The target is the tRNA threonylcarbamoyladenosine biosynthesis protein TsaE from Bacteroidota.

Target sequence: MMIVFRTSHLGELDHTASLMLSAFPNHRIFAVEGPIGSGKTTLIKAFCQTLQIYDKVSSPTFSIINVYESPQGLVYHFDLYRLNDMAEFIATGAMEHLESGAYCFIEWPNKALEILPHETIIIKINVEDDGARIYEMEPLPERTHKLR

Starting minibinder sequence: GKLSPEMKKELRDAYNEFMVALDHFAEAIQNVIMEGVPFKKAKSKEEFDEAVKKYADVLEELLDDLEEEYENFKKNRKILKKVLKKAIKEAQ

The two are predicted to dock like this:
Amino acid sequence: MMIVFRTSHLGELDHTASLMLSAFPNHRIFAVEGPIGSGKTTLIKAFCQTLQIYDKVSSPTFSIINVYESPQGLVYHFDLYRLNDMAEFIATGAMEHLESGAYCFIEWPNKALEILPHETIIIKINVEDDGARIYEMEPLPERTHKLR
Amino acid sequence: GKLSPEMKKELRDAYNEFMVALDHFAEAIQNVIMEGVPFKKAKSKEEFDEAVKKYADVLEELLDDLEEEYENFKKNRKILKKVLKKAIKEAQ
Repeated sequence: MMIVFRTSHLGELDHTASLMLSAFPNHRIFAVEGPIGSGKTTLIKAFCQTLQIYDKVSSPTFSIINVYESPQGLVYHFDLYRLNDMAEFIATGAMEHLESGAYCFIEWPNKALEILPHETIIIKINVEDDGARIYEMEPLPERTHKLR
Repeated sequence: GKLSPEMKKELRDAYNEFMVALDHFAEAIQNVIMEGVPFKKAKSKEEFDEAVKKYADVLEELLDDLEEEYENFKKNRKILKKVLKKAIKEAQ
């Protein structure tokens, strides 16, 4: 089931982000795709504000993962752009965070799609000619793997 | 394939840092553009005054973010250019 949200300016984003998380109340892993400049980090900041995170939210650096505290527990923010290979991702212990039940927000998920849990929600950001943002949210497609 | 593994890694890392900086700078630009939309759409003095009251503080913050990301972009552009010059010399 795909759910679509739209913002015409940033003043709408905090409320829209709250609605986006509420549309998937039993999901915790959100992977954000979009072209350069589409607003991936801006959206994740809005999610973090919804979760009452008051730390400065910015894309992770060389650690690949930032950890924030919220009233309901830890929140993990991944940026996989710098990831060189899957072995590096696994070596960080990222799978333990993804399986923890905590909120996880992932920028540049394409390098890790194969190992993301099936309950992951993919958010695709599209920028329209007038600057509006369209957020398309849907579960990660089910896959057949020999790795079982 | 005439570059050492060390030079290939250095170039890849510098390129990745530049692309991350470019993404953040481009996002900061788009955020400023988006916040300007209510001012552009205002057709009356009352609508314009309302836009100022609601969005001016946010726009000011976005301009500060833009300056920060511009500086980071310039820094990483310079680093990538330096590493590219090194790689060109090694390939000769």

All structures and binding outcomes described here were predicted by computation, and none was measured in an experiment.

## N31D

Relative to the starting design, N31D was predicted to bind worse. N31, on the binder's first helix, had rested against target L10 and hydrogen-bonded to target T42. With aspartate there, the binder could not be placed reliably. Aspartate keeps the shape of asparagine but trades a hydrogen-bond donor for a negative charge, and either difference may have hurt in this sequence. The starting design remained the incumbent.

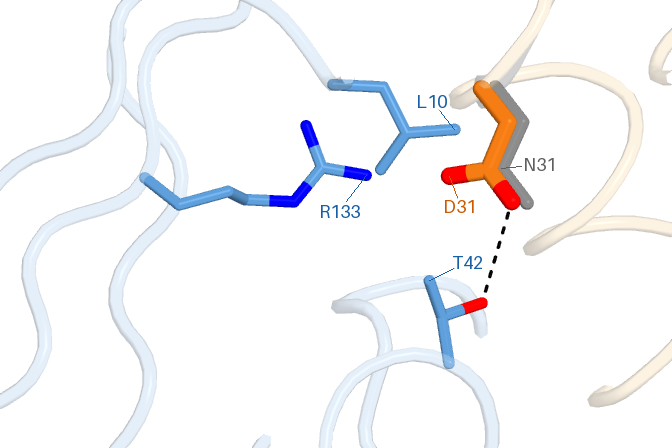
N31D beside target L10, T42 and R133, with the old side chain in gray, the new one in orange and target residues in blue. The close-ups each come from a single predicted structure, whose polar contacts are dashed; only those that persist from model to model count as bonds in the text.

## Y55S

With Y55S in place, the binder roughly matched the incumbent in predicted binding. The tyrosine, on the second helix, had leaned on target H9, whereas serine made no lasting contact. Elsewhere, binder E35 picked up a hydrogen bond to the backbone of target G11. Either the ring contributed little or the new bond offset its loss. The binder kept Y55.

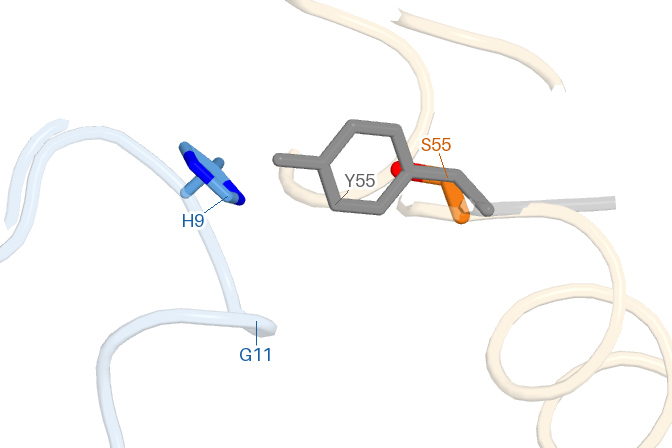
Y55S with target H9 and G11.

## E17D

The E17D change left the binder's computed affinity about where it was. On the first helix, E17 had lain against target F62 and R82 and formed a salt bridge with the arginine. The shorter aspartate gave up the packing but held the bridge, suggesting that the packing was dispensable. The change was not carried forward.

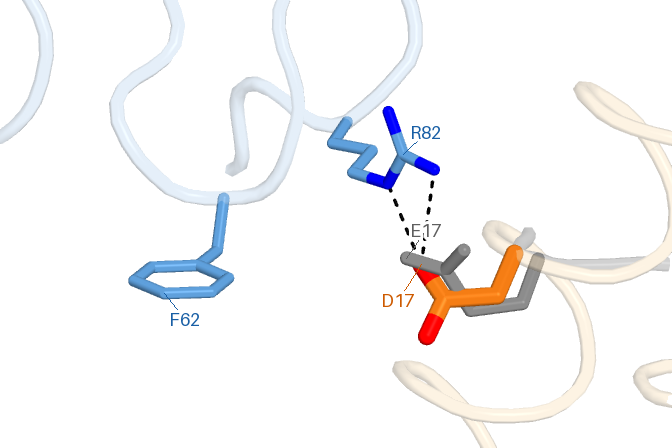
E17D with target F62 and R82.

## E35M

Upon the E35M change, the complex was predicted to form more readily. Late in the first helix, the glutamate had only grazed target L10 and G11. Methionine settled against G11, although binder M34 lost its contact with target S8. Glycine leaves its backbone exposed, and a flexible, nonpolar side chain plausibly covered that surface better than a carboxylate that prefers water. This variant became the incumbent.

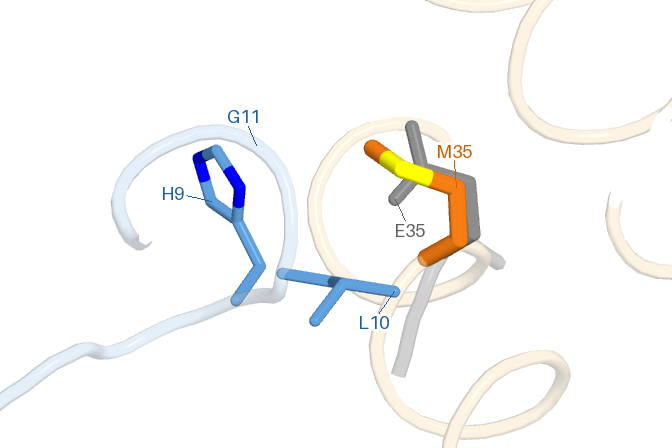
E35M near target H9, L10 and G11.

## N31A

The modelled interaction of the N31A variant lost a great deal of strength against the incumbent, and no dependable binding arrangement emerged. Alanine cannot supply the side-chain hydrogen bond to target T42 and offers less surface to target L10. Those losses are the likely cause.

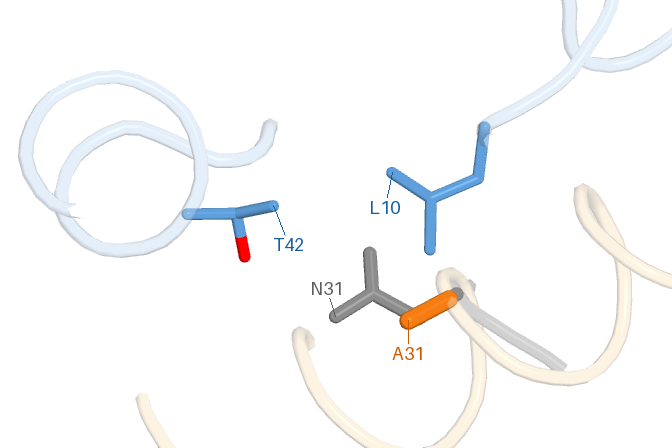
N31A with target L10 and T42.

## E27D

In the prediction, E27D seemed unfavorable to binding. From the first helix, E27 had reached in among target G37, G39 and T41, hydrogen-bonding to the backbone of T41 and T42 and to the T42 side chain. Aspartate kept that last bond, but otherwise only touched G39 and bonded to its backbone. Here a glycine-rich target loop runs into the start of a helix, where free backbone amides typically welcome an anion. Aspartate was probably too short to seat its charge there, and the binder kept E27.

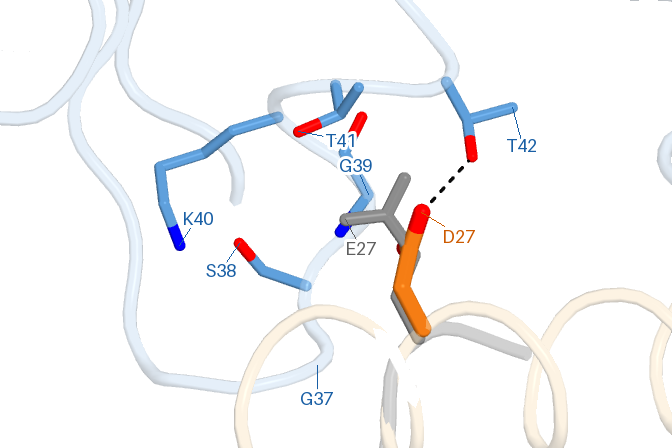
E27D beside the target stretch from G37 to T42.

## E17Y/A26L/M35Q

Relative to the incumbent, E17Y/A26L/M35Q was expected to bind worse. On the first helix, Y17 spread over target T61, F62 and R82 but could not form the salt bridge. Binder L26 reached target I36, while binder Q35 lost the methionine's hold on target G11. Among other shifts, binder P38 and Y55 came away from target H9. The added packing apparently did not repay the losses, though no single change can be blamed. The set was dropped.

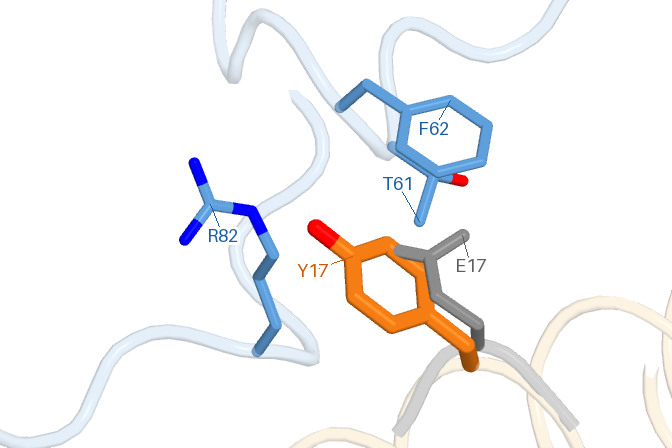
E17Y with target T61, F62 and R82.

## N31L

With N31L in place, the binder fell far short of the incumbent in predicted binding and had no well-defined position on the target. Leucine might have suited target L10, but its side chain cannot hydrogen-bond to target T42. Taken with alanine, this suggested that binder position 31 needs a polar group, for which hydrophobic bulk is no substitute.

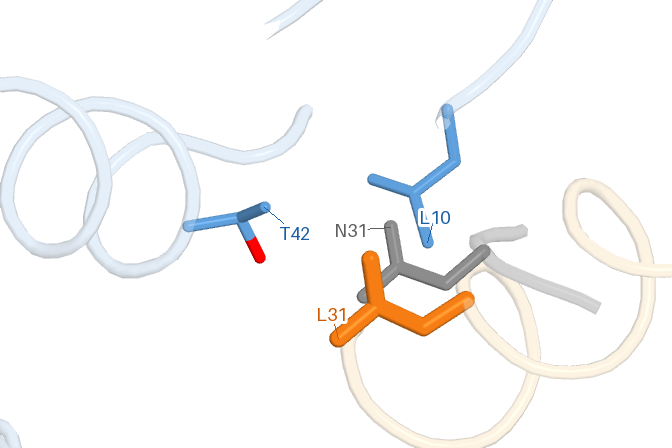
N31L with target L10 and T42.

## M19F/H24F/E68I

Together, M19F/H24F/E68I decreased the binder's predicted affinity. On the first helix, F19 extended the methionine's contact with target Y81 to I36 and W108, while F24 lay against target S59 without the histidine's hydrogen bond. On the second helix, I68 lost the glutamate's already faint contact with target K56. Removing polar groups may have cost more than the rings gained, but the changes were not tested separately. None was kept.

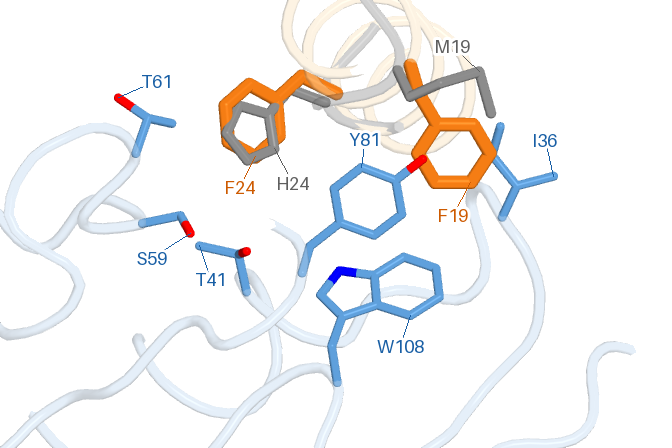
M19F and H24F among target I36, S59, Y81 and W108.

## P38E

Upon the P38E change, the modelled complex formed less readily. Proline, toward the end of the first helix, had touched target H9, and glutamate did so too, so the contacts do not explain the result. The proline stayed.

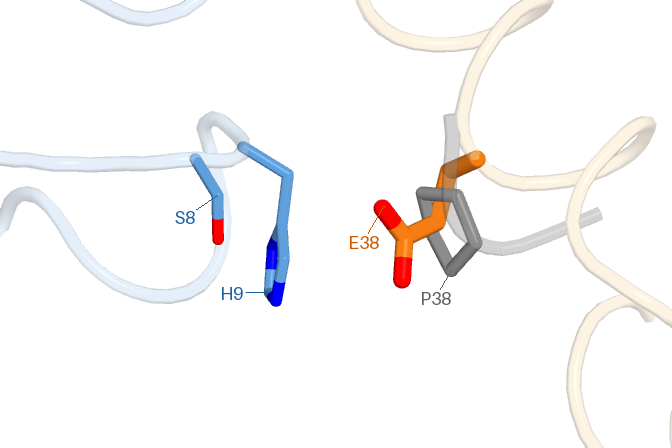
P38E with target S8 and H9.

## V37Q

The interaction made by the V37Q variant kept about the predicted strength of the incumbent. At this first-helix position, valine and glutamine alike only brushed target S8, H9 and D130. A side chain on the rim can presumably be polar or nonpolar at little cost. The incumbent was unchanged.

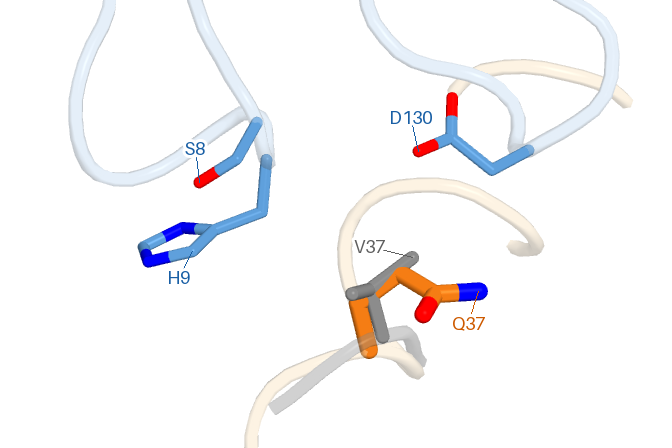
V37Q near target S8, H9 and D130.

## N16H/E17D/D23N

Placed in the incumbent, N16H/E17D/D23N appeared highly unfavorable to predicted binding, and gave no trustworthy complex. Along the first helix, N16 had contacted target Y81, and E17 had paired with target R82. Binder D23 had sat against target I36, hydrogen-bonded to the backbone of G37 and formed a salt bridge with K40. Since E17D alone had been tolerated earlier, neutralizing D23 is a reasonable suspect, but N16H or the combination could also be responsible.

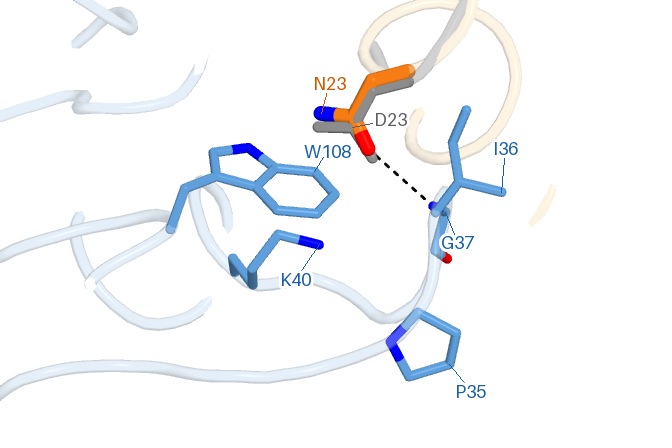
D23N with target I36, G37 and K40.

## V20W

Relative to the incumbent, V20W was predicted to bind better. Valine, midway along the first helix, had touched target Y81 and R82. Tryptophan kept both, reached target S59 and hydrogen-bonded to target D79. The indole probably filled room that valine left empty, while its NH offered the carboxylate a donor.

The surroundings adjusted too. Binder N16 gained a backbone hydrogen bond to target Y81, binder L22 met target I36, and binder D65 formed a salt bridge with target K45. Binder E17 and M19 came off target F62 and Y81, respectively. This variant, carrying E35M/V20W, became the incumbent.

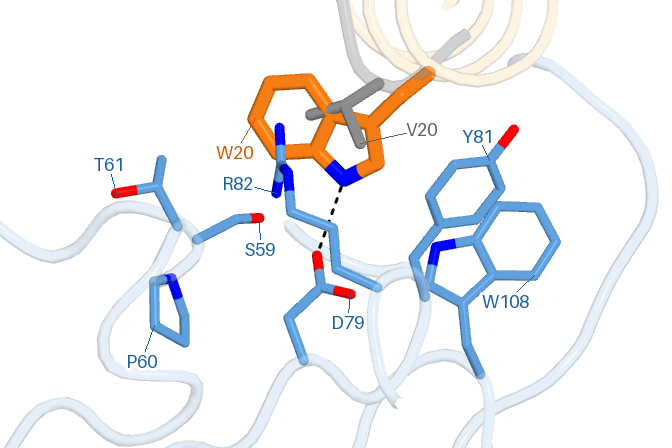
V20W among target S59, D79, Y81 and R82.

## E17K/D23L/M35A

With E17K/D23L/M35A in place, the binder was predicted to underperform the incumbent by a wide margin and could not be positioned with any certainty. Lysine put a positive charge where binder E17 had paired with target R82, and leucine removed the carboxylate that had engaged target G37 and K40. Binder M35 had by then been only skimming target L10 and G11. The lost acids therefore seem the likelier cause, though their shares cannot be separated.

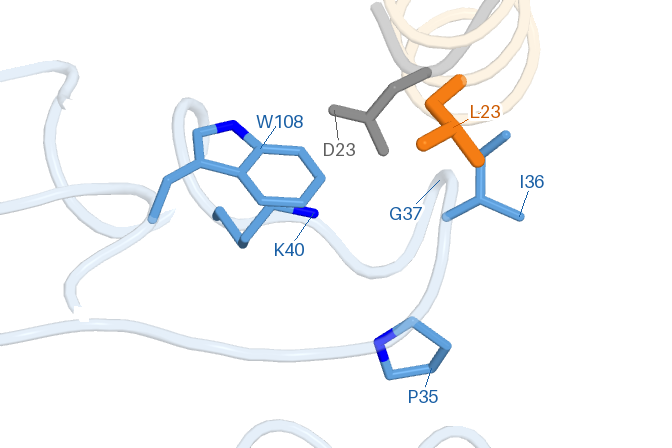
D23L, laid onto the earlier design's pose, with target I36, G37 and K40.

## E27R

The E27R change sharply decreased the binder's computed affinity, leaving no reliable bound structure. Glutamate had accepted hydrogen bonds at target T41 and T42. Arginine is longer, positively charged and a donor, so it was probably mismatched in both size and chemistry to a site lined with backbone amides next to target K40.

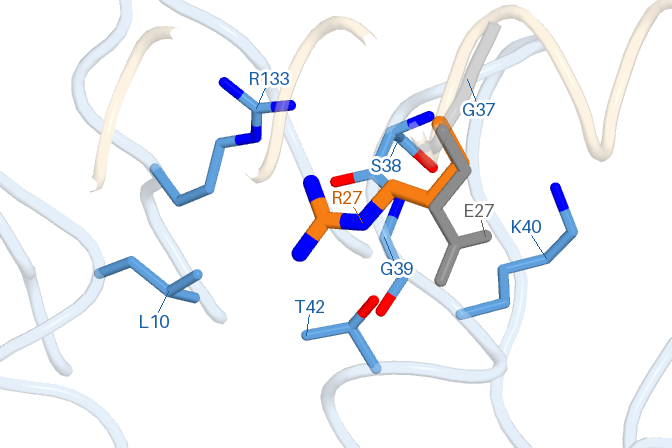
E27R, laid onto the earlier design's pose, with target G37, G39, K40 and T42.

## A26I/Q30N/N31D

Upon the A26I/Q30N/N31D changes, the complex was expected to form more readily. On the first helix, A26 and Q30 had scarcely reached the target. Now I26 lay against target I36 and G37, and N30 hydrogen-bonded to the G37 backbone. Binder D31 preserved the asparagine's packing with target L10 and T42 and its hydrogen bond to T42. Nearby, binder M34 gained a backbone-to-backbone hydrogen bond with target L10, and binder M35 closed onto the same leucine.

N31D alone had weakened predicted binding in the starting design. Perhaps the new neighbors, or the changes adopted earlier, steadied the helix enough to accommodate aspartate, but whether it helped or was merely tolerated is unknown. All three changes passed into the incumbent.

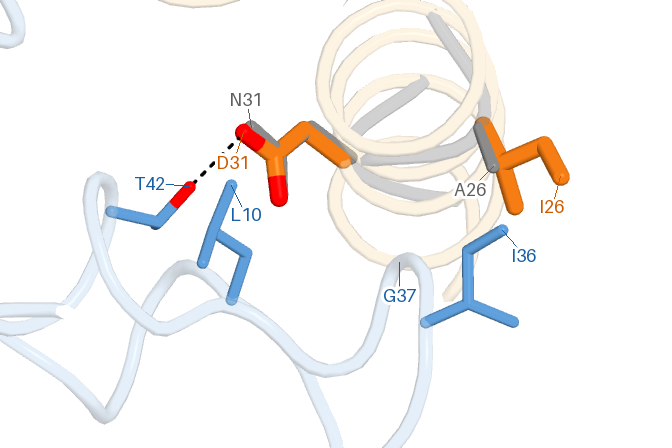
N31D and A26I with target L10, I36, G37 and T42.

## M34W

The modelled interaction of the M34W variant was about as strong as the incumbent's. Methionine, on the first helix, had touched target G131 while its backbone bonded to target L10. Tryptophan spread across target T7 through L10 and R133, and bonded instead to the backbone of S8 and G131. Binder Y55 also regained target H9. The contacts do not explain why this broader footprint brought no clear gain, and methionine was retained.

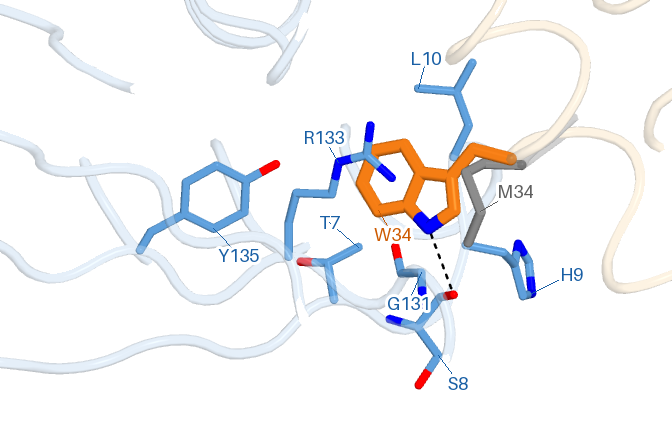
M34W among target S8, H9, L10, G131 and R133.

## E27Y

Placed in the incumbent, E27Y seemed strongly unfavorable to predicted binding, and no convincing complex was obtained. Glutamate had been hydrogen-bonding to the backbone of target K40, T41 and T42, and a bulky, neutral ring presumably could not take its place. As with aspartate and arginine, the result pointed to a need for both negative charge and the reach of glutamate.

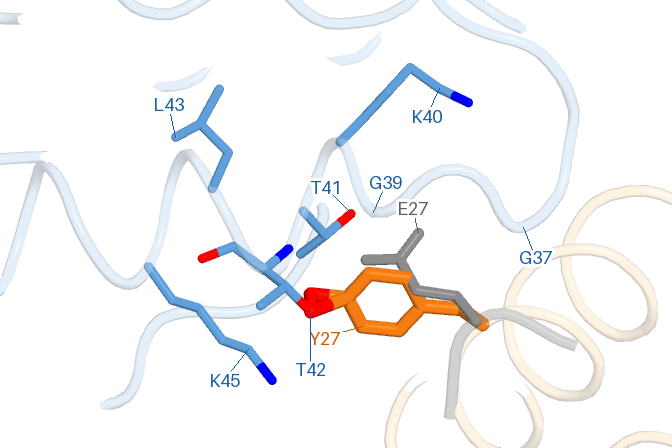
E27Y with target G37, G39, K40, T41 and T42.

## What the target wants

The best design overall carried V20W/A26I/Q30N/N31D/E35M. It was predicted to bind far better than the start, with a confidently modelled interface.

Final sequence: GKLSPEMKKELRDAYNEFMWALDHFIEAINDVIMMGVPFKKAKSKEEFDEAVKKYADVLEELLDDLEEEYENFKKNRKILKKVLKKAIKEAQ

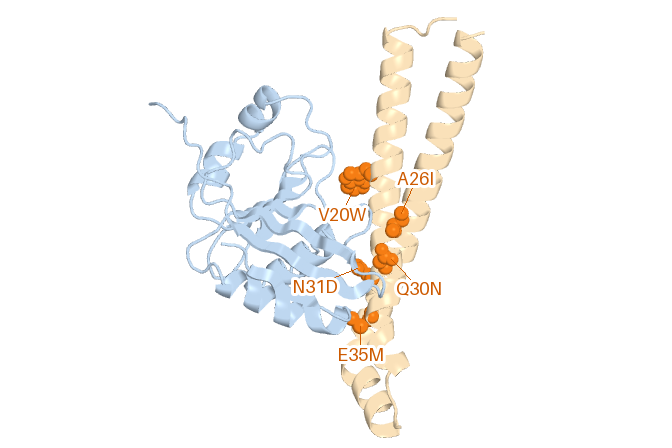
The whole final complex, with the target in pale blue, the binder in pale orange and side chains that differ from the start as orange spheres.

The predictions favor a helix that presents acids to the target stretch from G37 to T42. The clearest requirement is glutamate at binder position 27, reaching the backbone of target K40, T41 and T42. Aspartate at 23, paired with target K40, also appears important, though it was only changed alongside other residues. Binder position 31 favors a small polar side chain that can bond to target T42: asparagine, or aspartate in the final setting with I26 and N30 against the target loop.

On either side of this polar center, the predictions favor tryptophan at binder position 20, by target D79 and Y81, and methionine at 35, by target L10 and G11. Either acid at binder position 17 maintains the bridge to target R82, while positions 34, 37 and 55 each tolerated the one replacement tried.

They disfavor shortening, neutralizing or reversing the charge of binder E27, making position 31 nonpolar, and replacing P38 with glutamate. They also argue against trading salt bridges and hydrogen bonds for bulk, since larger side chains improved predicted binding only in variants that kept the polar center intact.